Biochemist: The target is YhcF, a GntR-family DNA-binding transcriptional regulator from Microbacteriaceae. Its sequence is: MLITVDPGARASLADQVAAQIRHAIARGEFRNGERLPSARELAAAVDVNMHTVLRAYAQLQDDGLIELRRGRGATVLRSGNASFDRLRSLVVELREQAETLGVPLDDLYAMIKGAR

The starting nanobody, numbered sequentially along its chain, is: QVQLQESGGGLVQAGGSLRLSCTTSGLDFGRTDMSWFRQAPGEEREFVGAITSSGGRTDYADSVKGRFTISRDNAKNTFYLQMNSLKTEDTAVYYCAALREGSEDDFVVLDYWGQGTQVTVSS

Predicted complex (target, then binder):
Amino acid sequence: MLITVDPGARASLADQVAAQIRHAIARGEFRNGERLPSARELAAAVDVNMHTVLRAYAQLQDDGLIELRRGRGATVLRSGNASFDRLRSLVVELREQAETLGVPLDDLYAMIKGAR
Amino acid sequence: QVQLQESGGGLVQAGGSLRLSCTTSGLDFGRTDMSWFRQAPGEEREFVGAITSSGGRTDYADSVKGRFTISRDNAKNTFYLQMNSLKTEDTAVYYCAALREGSEDDFVVLDYWGQGTQVTVSS
């Protein structure tokens, strides 16, 4: 897992770290129960304060994507993967319906952007 | 023994500015990550921002990003928080914290803490 931060971006470093891990989980890059790096390992690798990584992991735990266990690190939850499995299924269904109805992909993107 | 001392707190009107300092002793400042936290009455202690020991990376809570700036001067063993565009919700006791070497737990960061300095922002 490669994580990079942009200190000049609007999002905090913790939000950037959390978002990249969330996206990796959403893409199916982790198996259920797979361990993430320790906060110390990740902080060293990304060159951020350890509190930044812990804040990112806390966000992911609050979202139900990971579990933090004392002395064991952070692990990806089945329920977290299952939440994204549902989203992926809906995306597949949406694309199938758009194809059936002859809606070009660019028009589908516009419909999604407008569905606030 | 490790000691951290905040200074520069006080009363300031909304929209004003204030600069906090944290002086340290008993630690290797050039190799120590530093952070600021704050605690309003009846609230839990809240992360404000952090800087790596190299001074290359800063992180801020969303509520203060763009208004607060963290810096360090390793020659003076001093850590700073510049607070601009202050709001009444910034009223709190502000603490500096130094990351304690040797923490092993993924959840538990052991820091050394200062005694805190009061910042009061009036409308």

Structural biologist: All structures and binding outcomes here are computed rather than measured.

Biochemist: The first trial is Asp59→Asn in the binder's CDR2. The aspartate forms a salt bridge with target Arg55 and hydrogen-bonds to target Thr52 and the Leu13 backbone. Does predicted binding survive intact?

Structural biologist: No, it weakens sharply, and no reliable pose emerges. Asparagine is similar in shape but neutral, so the charge pairing with Arg55 probably matters.

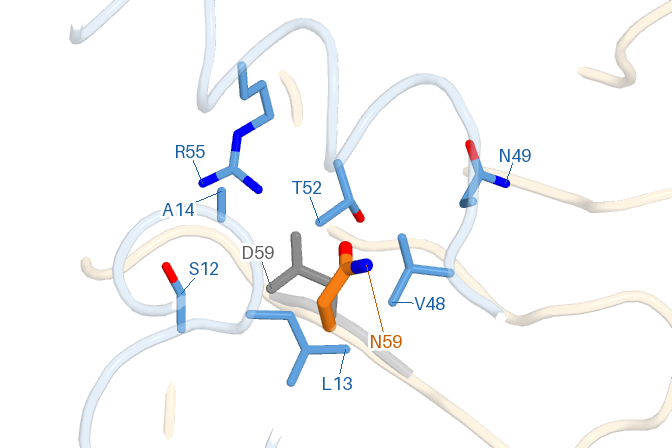
Asp59→Asn, overlaid on the earlier pose near target Leu13, Thr52 and Arg55, with the old side chain gray, the new one orange and target residues blue. The close-ups each come from a single predicted structure, whose polar contacts are dashed; only those that persist from model to model count as bonds in the text.

Biochemist: The binder's own Thr52, in CDR2, rests against target Val48. What is the expected outcome of Thr52→Ser?

Structural biologist: Binding is likely impaired relative to the starting design, and the pose becomes uncertain. Serine lacks threonine's methyl group, which may be needed against the nonpolar valine.

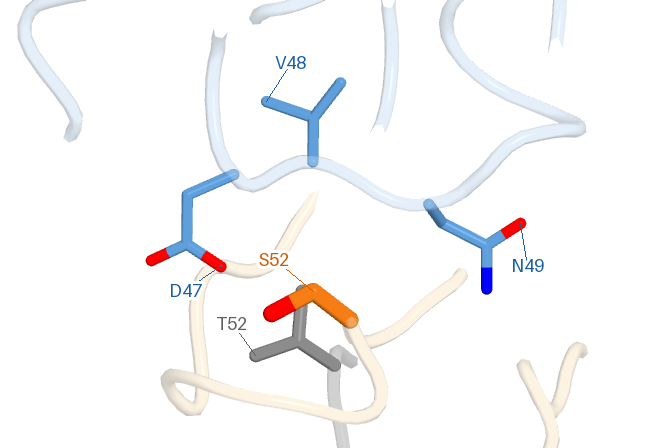
Thr52→Ser beside target Asp47, Val48 and Asn49.

Biochemist: Back at binder Asp59, with its links to target Leu13, Thr52 and Arg55, can Asp59→Tyr out-bind the starting design?

Structural biologist: No, it is predicted to fall far short, with no dependable placement. Tyrosine adds bulk and, like asparagine, removes the charge, again suggesting a need for the salt bridge.

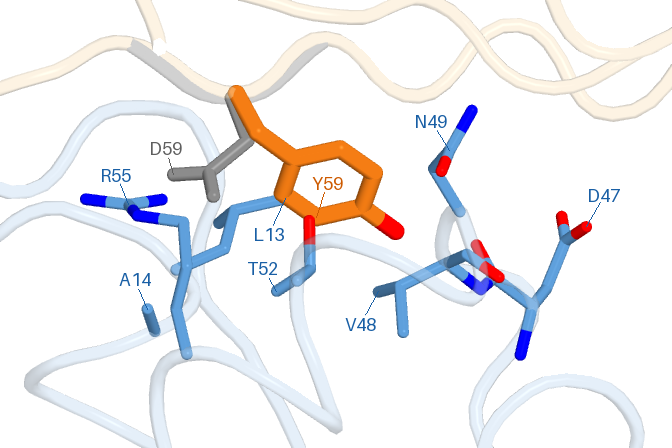
Asp59→Tyr, overlaid on the earlier pose near target Leu13, Thr52 and Arg55.

Biochemist: In CDR3, Val109 packs against Met50, His51 and Leu54 on a target helix. Does modelled binding survive Val109→Ala?

Structural biologist: Yes, and it improves, so this becomes the best design so far. Alanine touches only His51, but binder Leu99 now meets target Met50, and the backbone of binder Met34 hydrogen-bonds to target Asn49. The smaller side chain may let the neighboring loops settle against the helix.

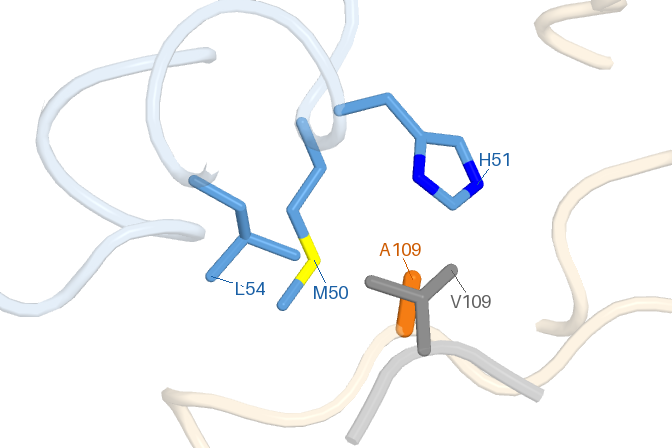
Val109→Ala beside target Met50, His51 and Leu54.

Biochemist: With Ala109 in place, Phe107 in CDR3 contacts target Tyr57, Leu68, Gly73 and Ala74. What is expected of Phe107→Pro?

Structural biologist: Binding is likely weaker than in the best design so far, and the pose is unresolved. Proline restricts the backbone and cannot donate a hydrogen bond, either of which might disfavor it here.

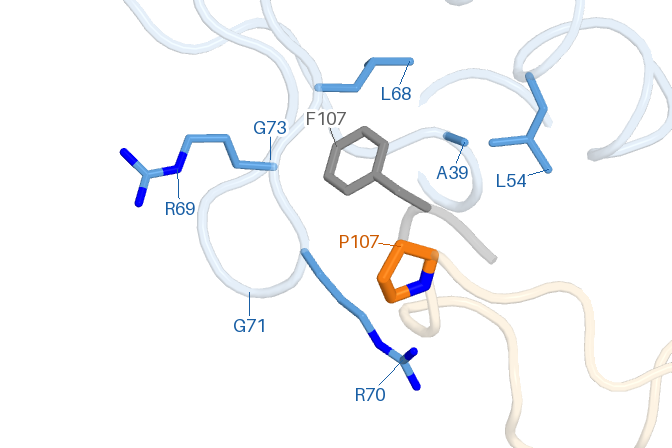
Phe107→Pro, overlaid on the earlier pose near target Ala39, Leu68 and Gly73.

Biochemist: Arg57 in CDR2 touches target Val5 and Asp47 and hydrogen-bonds to the Val46 backbone. Can Arg57→Asn out-bind the best design so far?

Structural biologist: Yes, the prediction says it can, and the mutation is kept. Asparagine lies against target Val5 and Pro7 and hydrogen-bonds to the backbones of both Val46 and Asp47. A compact amide seems to suit this exposed backbone better than a long, flexible arginine.

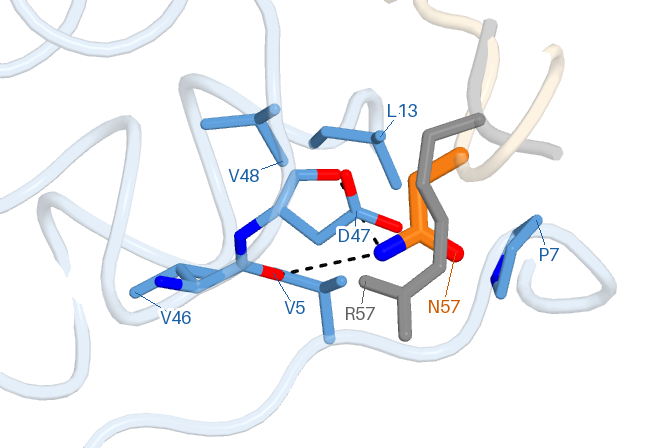
Arg57→Asn among target Val5, Pro7, Val46 and Asp47.

Biochemist: Gly102 in CDR3 only grazes target Arg40. Does computed binding survive Gly102→Asp?

Structural biologist: Yes, it is about unchanged, and glycine stays. The aspartate finds no lasting partner, not even Arg40. Binder Phe107 trades target Gly73 and Ala74 for Arg70, with no apparent net benefit.

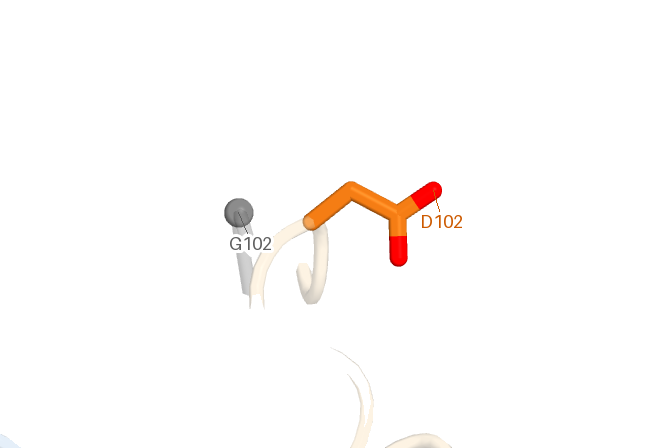
Gly102→Asp, with no target residue close enough to be drawn.

Biochemist: Ser54 in CDR2 hydrogen-bonds to target Asp47. What is the outlook for Ser54→Tyr?

Structural biologist: Binding is likely impaired, so serine remains. Tyrosine leans against Asp47 without that hydrogen bond, although binder Thr52 picks one up. A large aromatic ring may be a poor neighbor for the carboxylate.

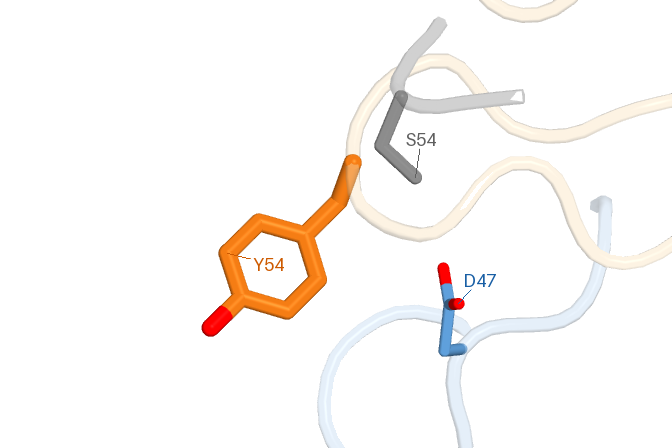
Ser54→Tyr beside target Asp47.

Biochemist: Binder Phe107 still sits against target Tyr57, Leu68, Gly73 and Ala74. Can Phe107→Asn beat the best design so far?

Structural biologist: Yes, it is predicted to, and it joins Ala109 and Asn57. Asparagine keeps the Leu68 contact, takes over target Ser38 from binder Asp106, and hydrogen-bonds to the target's Ala39 backbone. The ring is evidently dispensable, and the gain may come from that bond, which neither phenylalanine's side chain nor proline's can make.

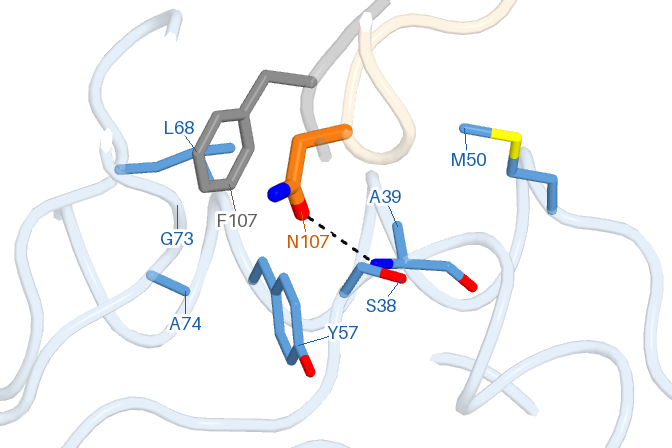
Phe107→Asn among target Ser38, Ala39, Tyr57 and Leu68.

Biochemist: Binder Asn57 now contacts target Val5 and Pro7 and bonds to the Asp47 backbone. Does predicted binding withstand Asn57→His?

Structural biologist: No, it drops steeply. Histidine touches more of the target, namely Val5, Pro7, Leu13, Asp47 and Val48, but loses the backbone hydrogen bond. Its rigid ring probably cannot reach the bonding geometry available to asparagine or arginine.

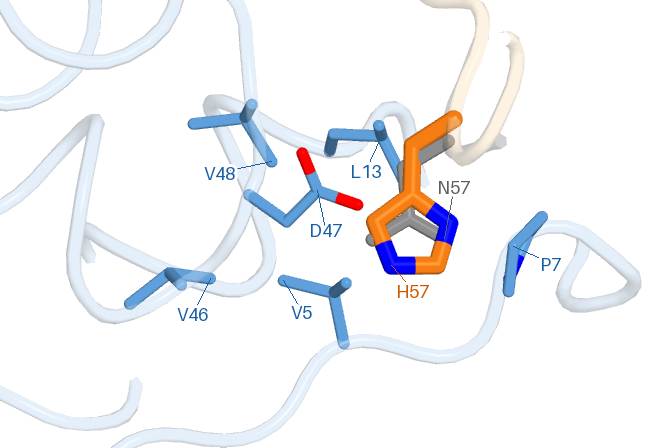
Asn57→His among target Val5, Pro7, Leu13, Asp47 and Val48.

Biochemist: Asp105 in CDR3 hydrogen-bonds to the backbone of target Gly71. How is Asp105→Tyr expected to compare?

Structural biologist: It likely binds less well than the best design so far. Tyrosine lies against target Arg70, and the backbone of binder Ile51 gains a hydrogen bond to target Asn49. Apparently neither makes up for losing the Gly71 bond and a negative charge near that arginine.

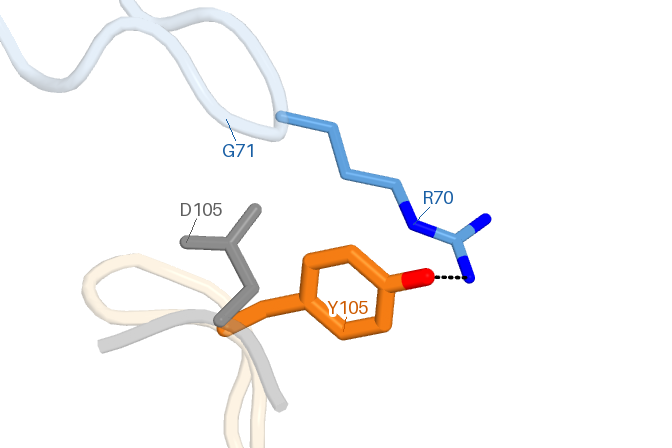
Asp105→Tyr beside target Arg70 and Gly71.

Biochemist: Thr58 in CDR2 just brushes target Pro7 and Leu13. Can Thr58→Trp out-bind the best design so far?

Structural biologist: No, it falls well short in the prediction, leaving no trustworthy pose. So large a ring might displace its neighbors, binder Asn57 and Asp59, though the contacts cannot confirm that.

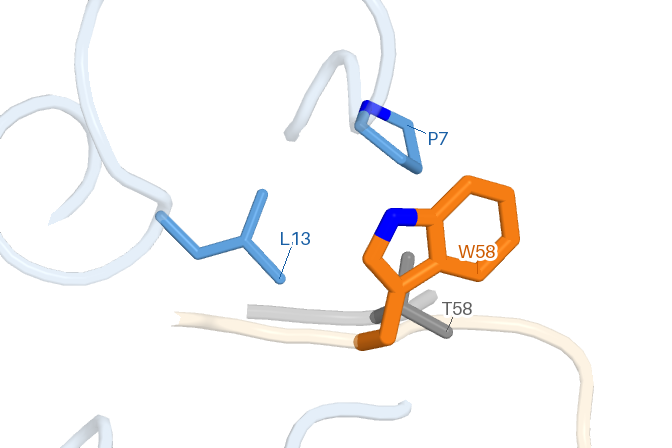
Thr58→Trp near target Pro7 and Leu13.

Biochemist: Asp111 in CDR3 touches target His51 and hydrogen-bonds to it. Does modelled binding come through Asp111→His intact?

Structural biologist: No, it weakens greatly. The new histidine has no stable target contact. Binder Met34 also loses its bond to target Asn49, and binder Asn57 leaves target Val5. The pairing of the carboxylate with His51 may help position the whole nanobody.

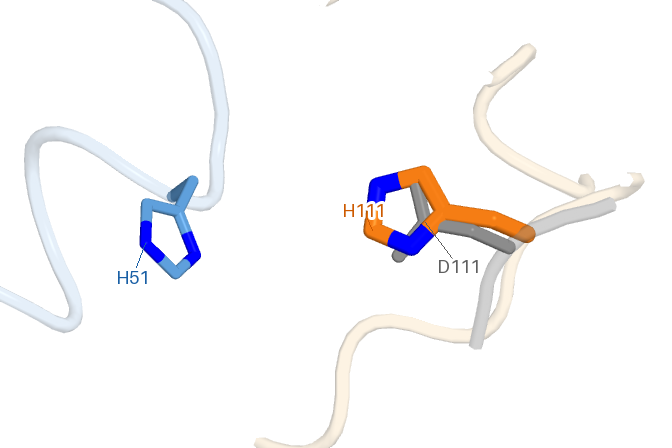
Asp111→His near target His51.

Biochemist: In the best design so far, binder Ser54 makes only glancing contact with target Asp47. What is expected of Ser54→Thr?

Structural biologist: Binding is likely comparable, and serine is retained. Threonine meets Asp47 just as lightly. This peripheral position seems to accept an extra methyl group more readily than tyrosine's ring.

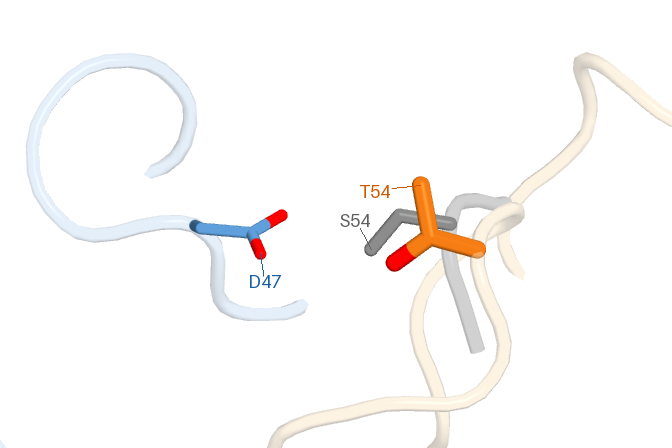
Ser54→Thr near target Asp47.

Biochemist: Ala50 in CDR2 sits against target Asn49. Can Ala50→Asn surpass the best design so far?

Structural biologist: No, its predicted binding is much weaker. Asparagine keeps that contact and hydrogen-bonds to target Thr52, while binder Asp33 also reaches Asn49. However, binder Phe47 loses target His51, and binder Asn57 loses target Val5 and Pro7. The extra bulk probably wedges the surfaces apart.

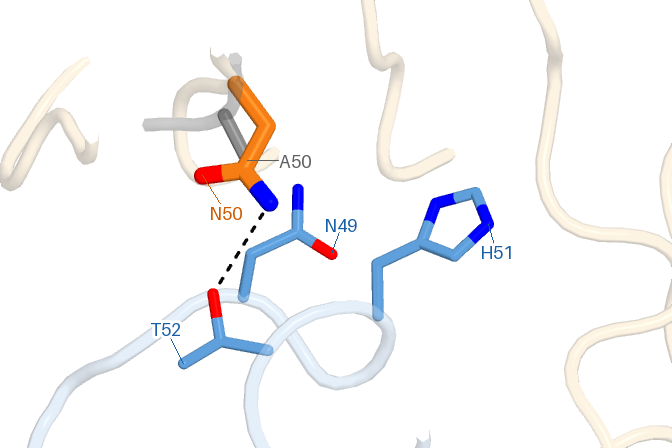
Ala50→Asn beside target Asn49, His51 and Thr52.

Biochemist: Consider binder Asn57 again, against target Val5 and Pro7 and bonded to the Asp47 backbone. Does computed binding survive Asn57→Tyr?

Structural biologist: No, it declines sharply, and no convincing pose is found. Together with histidine, this suggests that the site accommodates rigid rings poorly.

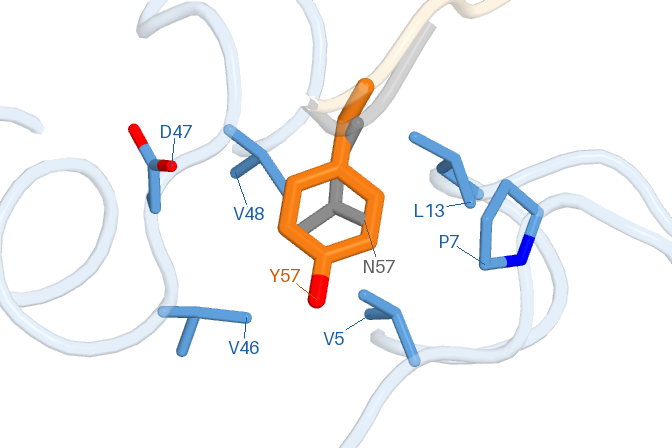
Asn57→Tyr among target Val5, Pro7, Val46 and Asp47.

Biochemist: Which design is best overall?

Structural biologist: The one carrying Arg57→Asn/Phe107→Asn/Val109→Ala. It has a confidently modelled interface and is predicted to bind far better than the starting design. Its sequence is: QVQLQESGGGLVQAGGSLRLSCTTSGLDFGRTDMSWFRQAPGEEREFVGAITSSGGNTDYADSVKGRFTISRDNAKNTFYLQMNSLKTEDTAVYYCAALREGSEDDNVALDYWGQGTQVTVSS

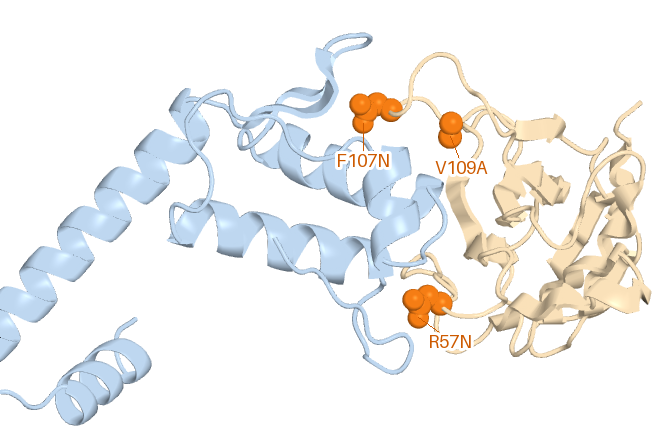
The final complex, with the target pale blue, the binder pale orange and the side chains that differ from the start as orange spheres.

Biochemist: What does this target want from a binder?

Structural biologist: The predictions favor acidic side chains at three binder positions: Asp59 for target Arg55 and Thr52, Asp111 for His51, and Asp105 for the Gly71 backbone. They favor compact amides at binder positions 57 and 107, bonding to the backbones of target Asp47 and Ala39. Small residues do best against target Asn49 and Met50, with alanine at binder positions 50 and 109, while binder Thr52 is preferred over serine beside target Val48.

Other modelled contacts go untested by mutation. Framework residues Phe37 and Phe47 flank target His51, Lys65 bonds to the backbone from target Ala9 to Ala11, and binder Asp106 forms a salt bridge with target Arg40.

The predictions argue against removing the charge at binder positions 59, 105 or 111, putting aromatic rings at 54, 57 or 58, placing proline at 107, or crowding position 50. Well-placed hydrogen bonds with room for the loops to settle appear to matter more here than added bulk.